Mutating a nanobody against a YdhG-like protein

The starting design is a nanobody of 125 residues, modelled against a largely helical patch of a YdhG-like domain-containing protein from Bacteroidota. Every structure and outcome here is computed, and none has been measured.

Target: MAKKAASKAAKTVKKSIQKPAKKTAKKVAAKTTKVSNKDINDTPKVNVFLKDLKHPLKPELEALRSIIMNANSKLSERIKWNAPSFFYKEDMAAFNMRSQTYILIVFIFYNGAMIDDNTGLLEGDYKDRRLAKFFSMEDVLAKKATLEKVVNQWVRLIEQ

Starting nanobody: QVQLQESGGGLVQPGGSLRLSCAASGLIDSIEVMGWFRQAPGKEREFVAMIRWKSSGADYADSVKGRFTISRDNGKNTVYLQMDSLKPEDTAVYYCAAIHLDPGKRYVPNFEISWGQGTQVTVSS

A model of the two together, with the target as the first chain:
Amino acid sequence: MAKKAASKAAKTVKKSIQKPAKKTAKKVAAKTTKVSNKDINDTPKVNVFLKDLKHPLKPELEALRSIIMNANSKLSERIKWNAPSFFYKEDMAAFNMRSQTYILIVFIFYNGAMIDDNTGLLEGDYKDRRLAKFFSMEDVLAKKATLEKVVNQWVRLIEQ
Amino acid sequence: QVQLQESGGGLVQPGGSLRLSCAASGLIDSIEVMGWFRQAPGKEREFVAMIRWKSSGADYADSVKGRFTISRDNGKNTVYLQMDSLKPEDTAVYYCAAIHLDPGKRYVPNFEISWGQGTQVTVSS
């Protein structure tokens, strides 16, 4: 009834208020973030994170990080989503290290943009993201050139 | 900054065996993976085997699984390739490779591959 609906609406309104407040806070935070140190390359924090990382495919992850950062000098890196992440004006990609048998990179796309790499490096059917998996150092080497192309195509999309 | 010296190639009959060695020197603490590639005349260089340097694990090309074994001796900074049941199709120059992360410019480690000069393996009747 009204009090139970107000209590449910307060929890749903907490979600809805948090969503509108989060959107409003995101607008303010995005403006603030654009002038803060968080919009600046944070390689030292990524180095500390990786030094402490325990993962069987850590060498592959570090190779992938190097490949990505060297593919385009406009990219910056930071820790976001509790993982090494890469950005240029917008978030480009982040590692997901949940699997112990492969390294996952999640690429993020904006405004309906997408990349179609005819090698199958990018997987998935999400509207705004794609997945790239790497199972070994040999797999990293085999996919390096395609990964570099994807990074540079992404930067071009953001600059449009 | 990593130097690699291969040895152990030669001429062998089909069904025979050879053992390749590759000793690493220089900035060896940066090595993460070592391995072997090969190049037959008129073909591109292809992967043969890799071994993790700081943990367990090895990977093989399908064409050599069950016949070739990669191993390491970290005390000698050396990787080995034991090649058994050799076939004429295994004839190639075999290259040692070291995959390493050197101290990078501006704090990002550099991903680098160092190559040996190659050793000839010939399998002929």
């Amino acid at each position: 009834m009204a009090k139970k609906a107000a209590s449910k609406a307060a929890k749903t309104v907490k979600k809805s208020i948090q969503k509108p407040a989060k959107k409003t806070a995101k607008k303010v935070a995005a403006k603030t973030t654009k002038v803060s140190n968080k919009d600046i390359n944070d390689t030292p924090k990524v180095n500390v994170f990786l030094k402490d990382l325990k993962h069987p495919l850590k060498p592959e992850l570090e190779a992938l990080r190097s490949i990505i950062m060297n593919a385009n000098s406009k990219l910056s890196e930071r820790i976001k989503w509790n993982a090494p992440s890469f950005f240029y004006k917008e978030d480009m990609a982040a590692f997901n290290m949940r699997s112990q048998t492969y390294i996952l990179i999640v690429f993020i796309f904006y405004n309906g943009a997408m990349i179609d790499d005819n090698t199958g490096l990018l997987e998935g059917d999400y509207k705004d993201r794609r997945l790239a998996k790497f199972f070994s150092m040999e797999d990293v080497l085999a996919k390096k050139a395609t990964l570099e192309k994807v990074v540079n195509q992404w930067v071009r999309l953001i600059e449009q | 900054q990593v130097q690699l010296q291969e040895s152990g190639g030669g001429l062998v009959q089909p069904g025979g065996s050879l053992r390749l060695s590759c000793a690493a020197s220089g900035l060896i603490d940066s090595i993460e993976v070592m391995g072997w590639f090969r190049q037959a005349p008129g073909k591109e260089r292809e992967f043969v085997a890799m071994i993790r340097w700081k943990s367990s694990g090895a990977d093989y090309a399908d064409s050599v699984k069950g016949r070739f074994t990669i191993s390491r001796d970290n005390g000698k900074n050396t990787v080995y390739l034991q090649m058994d049941s050799l076939k004429p199709e295994d004839t190639a120059v075999y290259y040692c490779a070291a995959i390493h992360l050197d101290p990078g410019k501006r704090y990002v480690p550099n991903f680098e591959i160092s190559w040996g000069q190659g050793t000839q393996v010939t399998v002929s009747s």

Residues are numbered sequentially along each chain, without an antibody numbering scheme. The nanobody's CDR3 makes most of the contacts. Its backbone hydrogen-bonds to target N47 and S66, while its side chains rest on residues including M69, I67 and L141. From CDR1, E32 lies against target P59, and from CDR2, R52 forms a salt bridge with target E60. Binder V33, F47, M50 and I99 gather around target M137 and E138.

The first candidate, F111→I in CDR3, leaves the calculation indifferent. Phenylalanine packs against target A63, I67, L141 and K144, whereas isoleucine touches A63 and S66. Both keep a backbone hydrogen bond to S66. The ring's longer reach appears dispensable, but the starting design remains the running best.

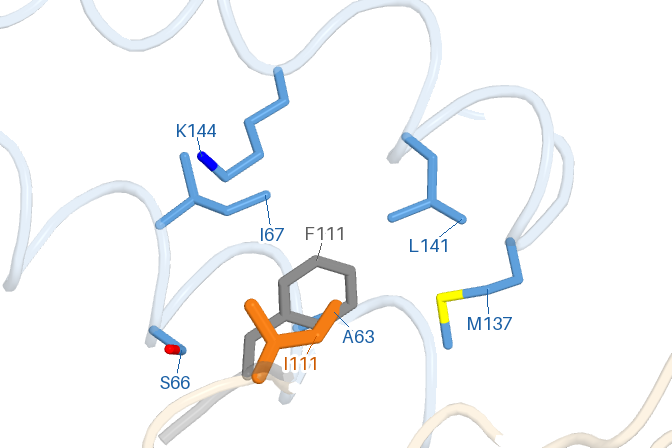
F111→I near target A63, I67 and L141, with the old side chain gray, the new one orange and target residues blue. Throughout, dashed lines are the polar contacts of just the one model drawn; a bond that most other predictions lack is treated as absent in the text.

P109→I, also in CDR3, is neither favored nor disfavored. Either residue hydrogen-bonds to target S66 through its backbone, which suggests that the proline ring is not essential. Elsewhere, binder L101 gains contact with target A63, and binder Y107 loses its bond to N47.

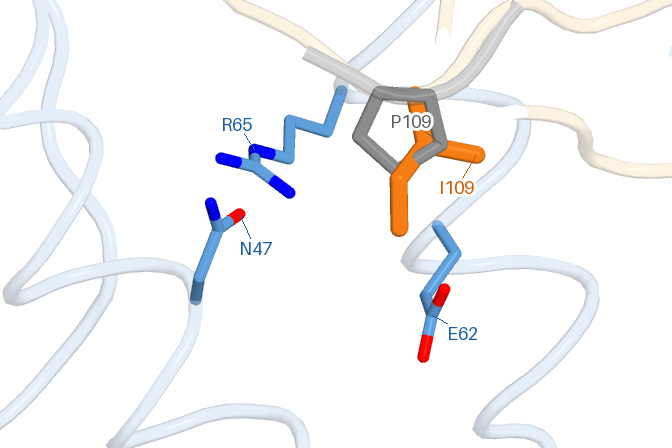
P109→I with target N47, E62 and R65.

The calculation strongly favors the CDR1 mutation E32→R. Glutamate lies on target P59, placing a negative charge in an already acidic neighborhood. Arginine keeps that packing and adds a salt bridge to target E62, the likely source of the gain. Among smaller shifts, binder R52 bonds to the backbone of target P56, and binder D59 comes close to the like-charged E60. This candidate becomes the running best.

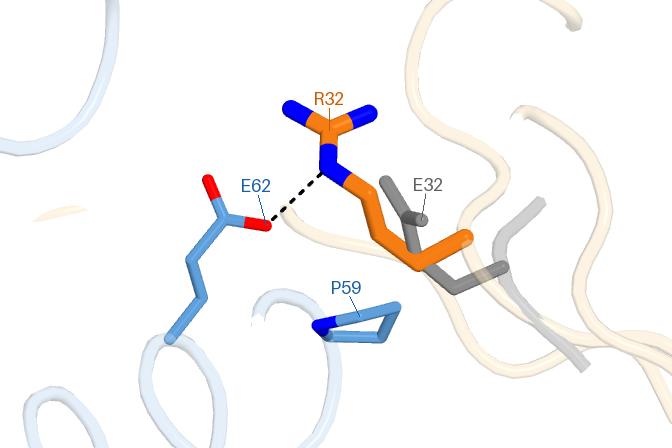
E32→R with target P59 and E62.

R106→T in CDR3 is strongly disfavored. The arginine only grazes target T43 and S73, and threonine makes no lasting contact. Such light contacts hardly explain so large a penalty. The neighboring Y107 also loses its backbone bond to target N47, so R106 may help to position this stretch of the loop.

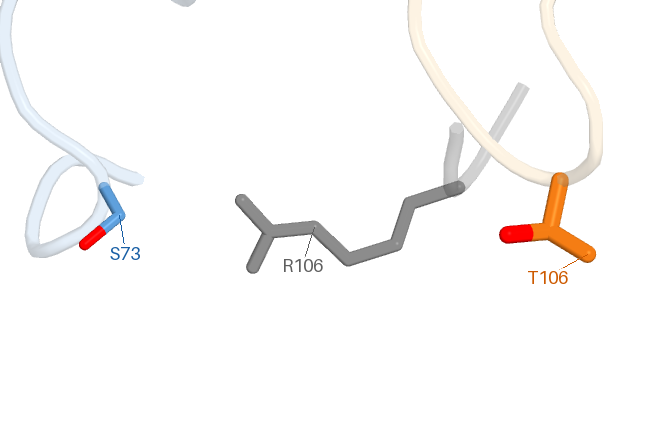
R106→T with target S73.

At the next CDR3 position, Y107→V is disfavored by the calculation. Tyrosine's backbone hydrogen-bonds to target N47, but valine loses this bond and merely brushes T43 and N47. Valine branches at its beta carbon, right beside the main chain, which may hinder the conformation that the bond requires.

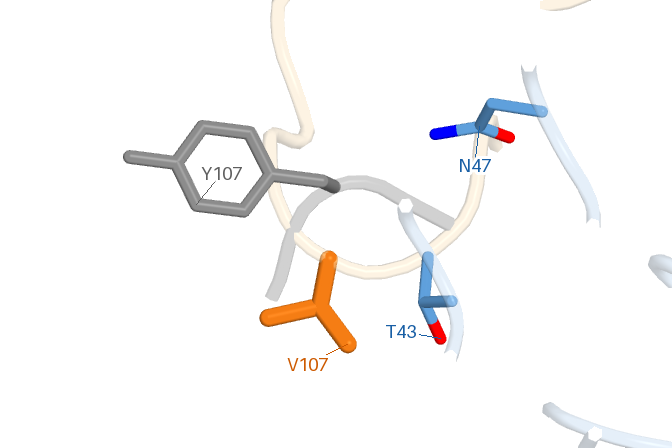
Y107→V with target T43 and N47.

With Y107→L, the calculation has no real preference. Leucine branches farther out and preserves the backbone bond to target N47, although binder V33 and R52 lose their contacts with P59 and P56, respectively. The aromatic ring seems unnecessary, but the running best keeps its tyrosine.

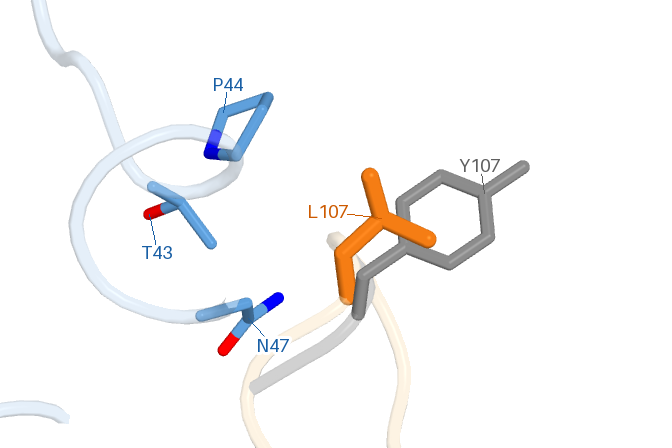
Y107→L with target T43, P44 and N47, the old binder laid onto the new pose.

The calculation disfavors R52→Y in CDR2. Arginine offers a salt bridge to target E60 and a hydrogen bond to the backbone of P56. Tyrosine packs on P59 and E60 and hydrogen-bonds to E60, but it is uncharged. A neutral partner is apparently a poor substitute for a positive one beside this glutamate.

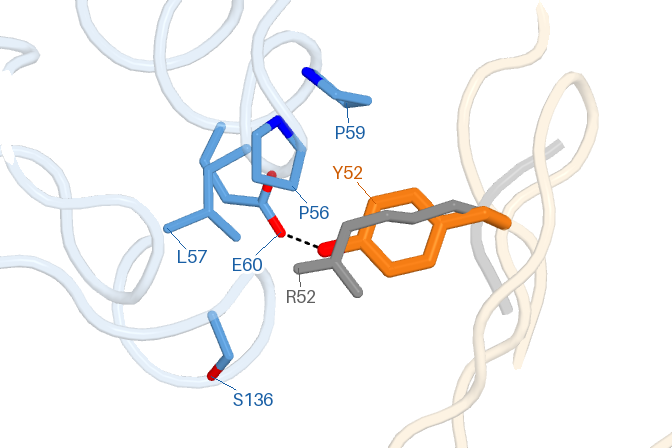
R52→Y with target P56, P59 and E60.

F111→Y adds a single hydroxyl and is heavily disfavored. The new ring touches the same target residues, A63, I67, L141 and K144, and the backbone bond to S66 survives, so the local contacts do not explain the result. One possibility is the cost of burying a hydroxyl among mostly nonpolar groups with no partner for it. Farther away, binder V33 and R52 again lose their contacts with P59 and P56.

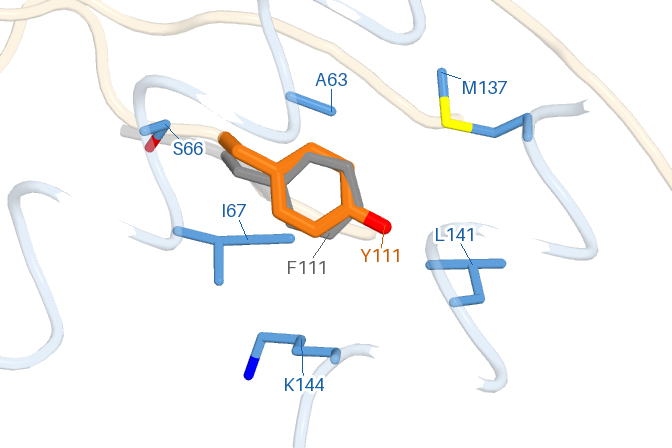
F111→Y with target A63, I67, L141 and K144.

R32→N is disfavored by the calculation. Asparagine still rests on target P59, but it is short and neutral, and the salt bridge to E62 disappears. This supports the inference that arginine's advantage comes from supplying a positive charge, beyond simply removing the original negative one.

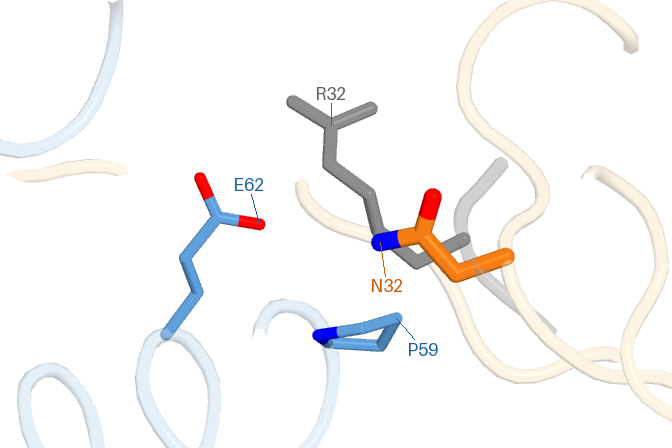
R32→N with target P59 and E62.

Shortening a CDR3 side chain with I113→V makes little difference to the calculation. Isoleucine packs against target L141, while valine, one carbon smaller, scarcely reaches it. Close packing here seems to contribute little, and I113 stays.

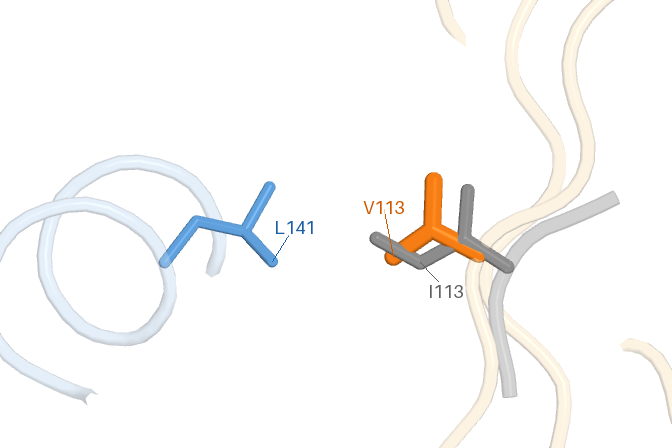
I113→V with target L141.

The calculation favors F111→L. Leucine gives up the ring's contacts with target L141 and K144 but keeps those with A63 and I67, along with the backbone bond to S66. Elsewhere, binder M50 regains a contact with target E138 that was lost with E32→R, and binder V33 leaves P59. A smaller, flexible hydrophobic side chain may settle more comfortably against the helix. The running best now carries R32 and L111.

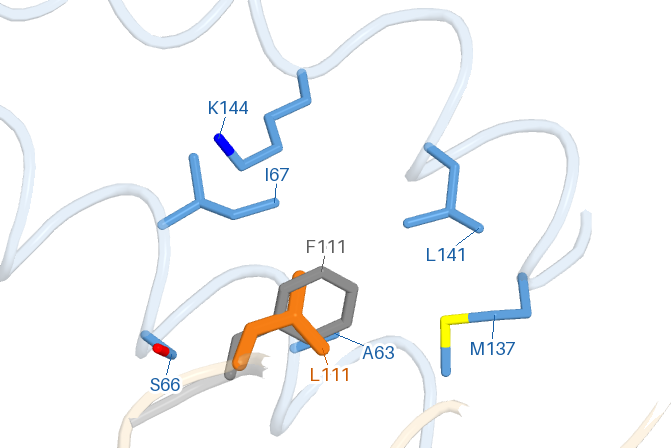
F111→L with target A63, I67, L141 and K144.

Against this running best, L111→I is disfavored. The two side chains are isomers, so the difference lies in shape. Isoleucine keeps the backbone bond and touches target A63 and S66, but it misses I67. Leucine's more distant branch probably suits this hydrophobic surface better.

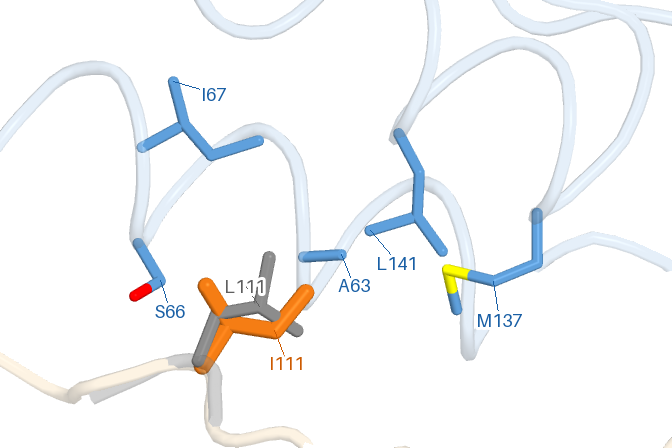
L111→I with target A63, S66 and I67.

Removing the side chain altogether, in L111→G, is strongly disfavored. Where leucine packed on target A63 and I67, glycine has nothing to offer, and the calculation finds no reliable placement for the nanobody. Individual contacts therefore cannot be interpreted, but the result suggests that a hydrophobic side chain here anchors the loop.

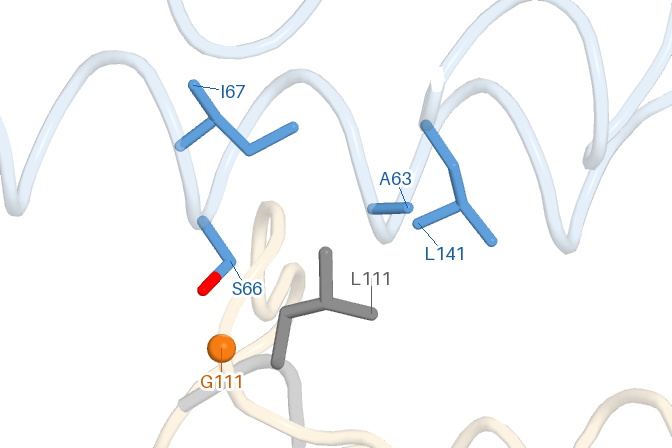
L111→G with target A63, S66, I67 and L141, the variant laid onto the earlier design's pose.

R52→K comes out about even in the calculation. Lysine loses the hydrogen bond to the backbone of target P56, packs on P59 and keeps the salt bridge to E60. Taken with the tyrosine result, this points to charge as the important feature. The running best retains R52.

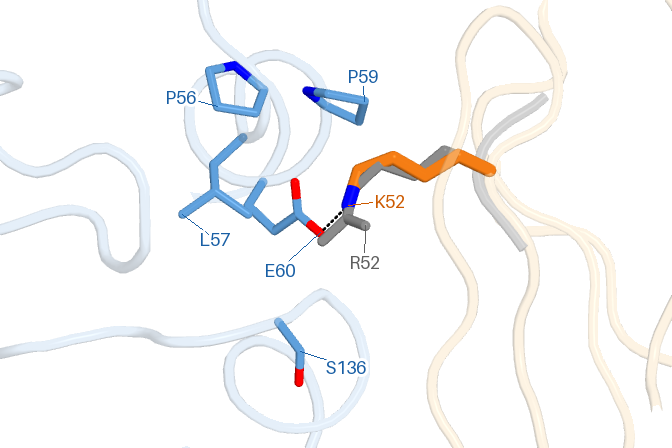
R52→K with target P56, P59 and E60.

Y107→G is favored by the calculation. Glycine maintains tyrosine's backbone bond to target N47, while the adjacent R106 loses a hydrogen bond that it makes to the backbone of target L75 in the running best. No new contact accounts for the gain. Glycine's freedom may let the loop meet N47 with less strain, an idea consistent with leucine being tolerated and the more restrictive valine being penalized. The mutation is carried forward.

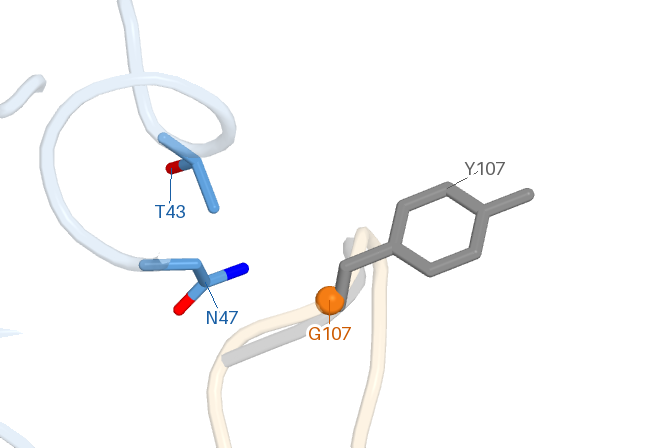
Y107→G with target T43 and N47.

The best design overall combines E32→R, F111→L and Y107→G. The calculation strongly favors it over the start and models its interface with confidence.

Final nanobody: QVQLQESGGGLVQPGGSLRLSCAASGLIDSIRVMGWFRQAPGKEREFVAMIRWKSSGADYADSVKGRFTISRDNGKNTVYLQMDSLKPEDTAVYYCAAIHLDPGKRGVPNLEISWGQGTQVTVSS

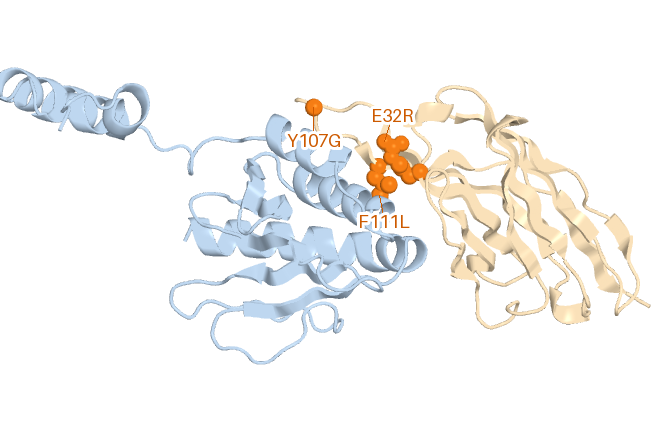
The final complex, with the target pale blue, the nanobody pale orange and the side chains that differ from the start as orange spheres.

Against this target, the predictions favor positive charges facing the acidic pair E62 and E60: arginine at binder position 32, and arginine or lysine at 52. They favor a medium-sized hydrophobic side chain at 111, with leucine the best of those tried, packed on target A63 and I67. CDR3 also holds the target through backbone hydrogen bonds, from 109 and 111 to S66 and from 107 to N47, where glycine is preferred. The untested packing around target M137 and E138 persists in the final model, and binder R106 appears worth keeping despite its light contacts. The choices to avoid, by these predictions, are glutamate or asparagine at 32, tyrosine at 52, threonine at 106, valine at 107, and tyrosine or glycine at 111.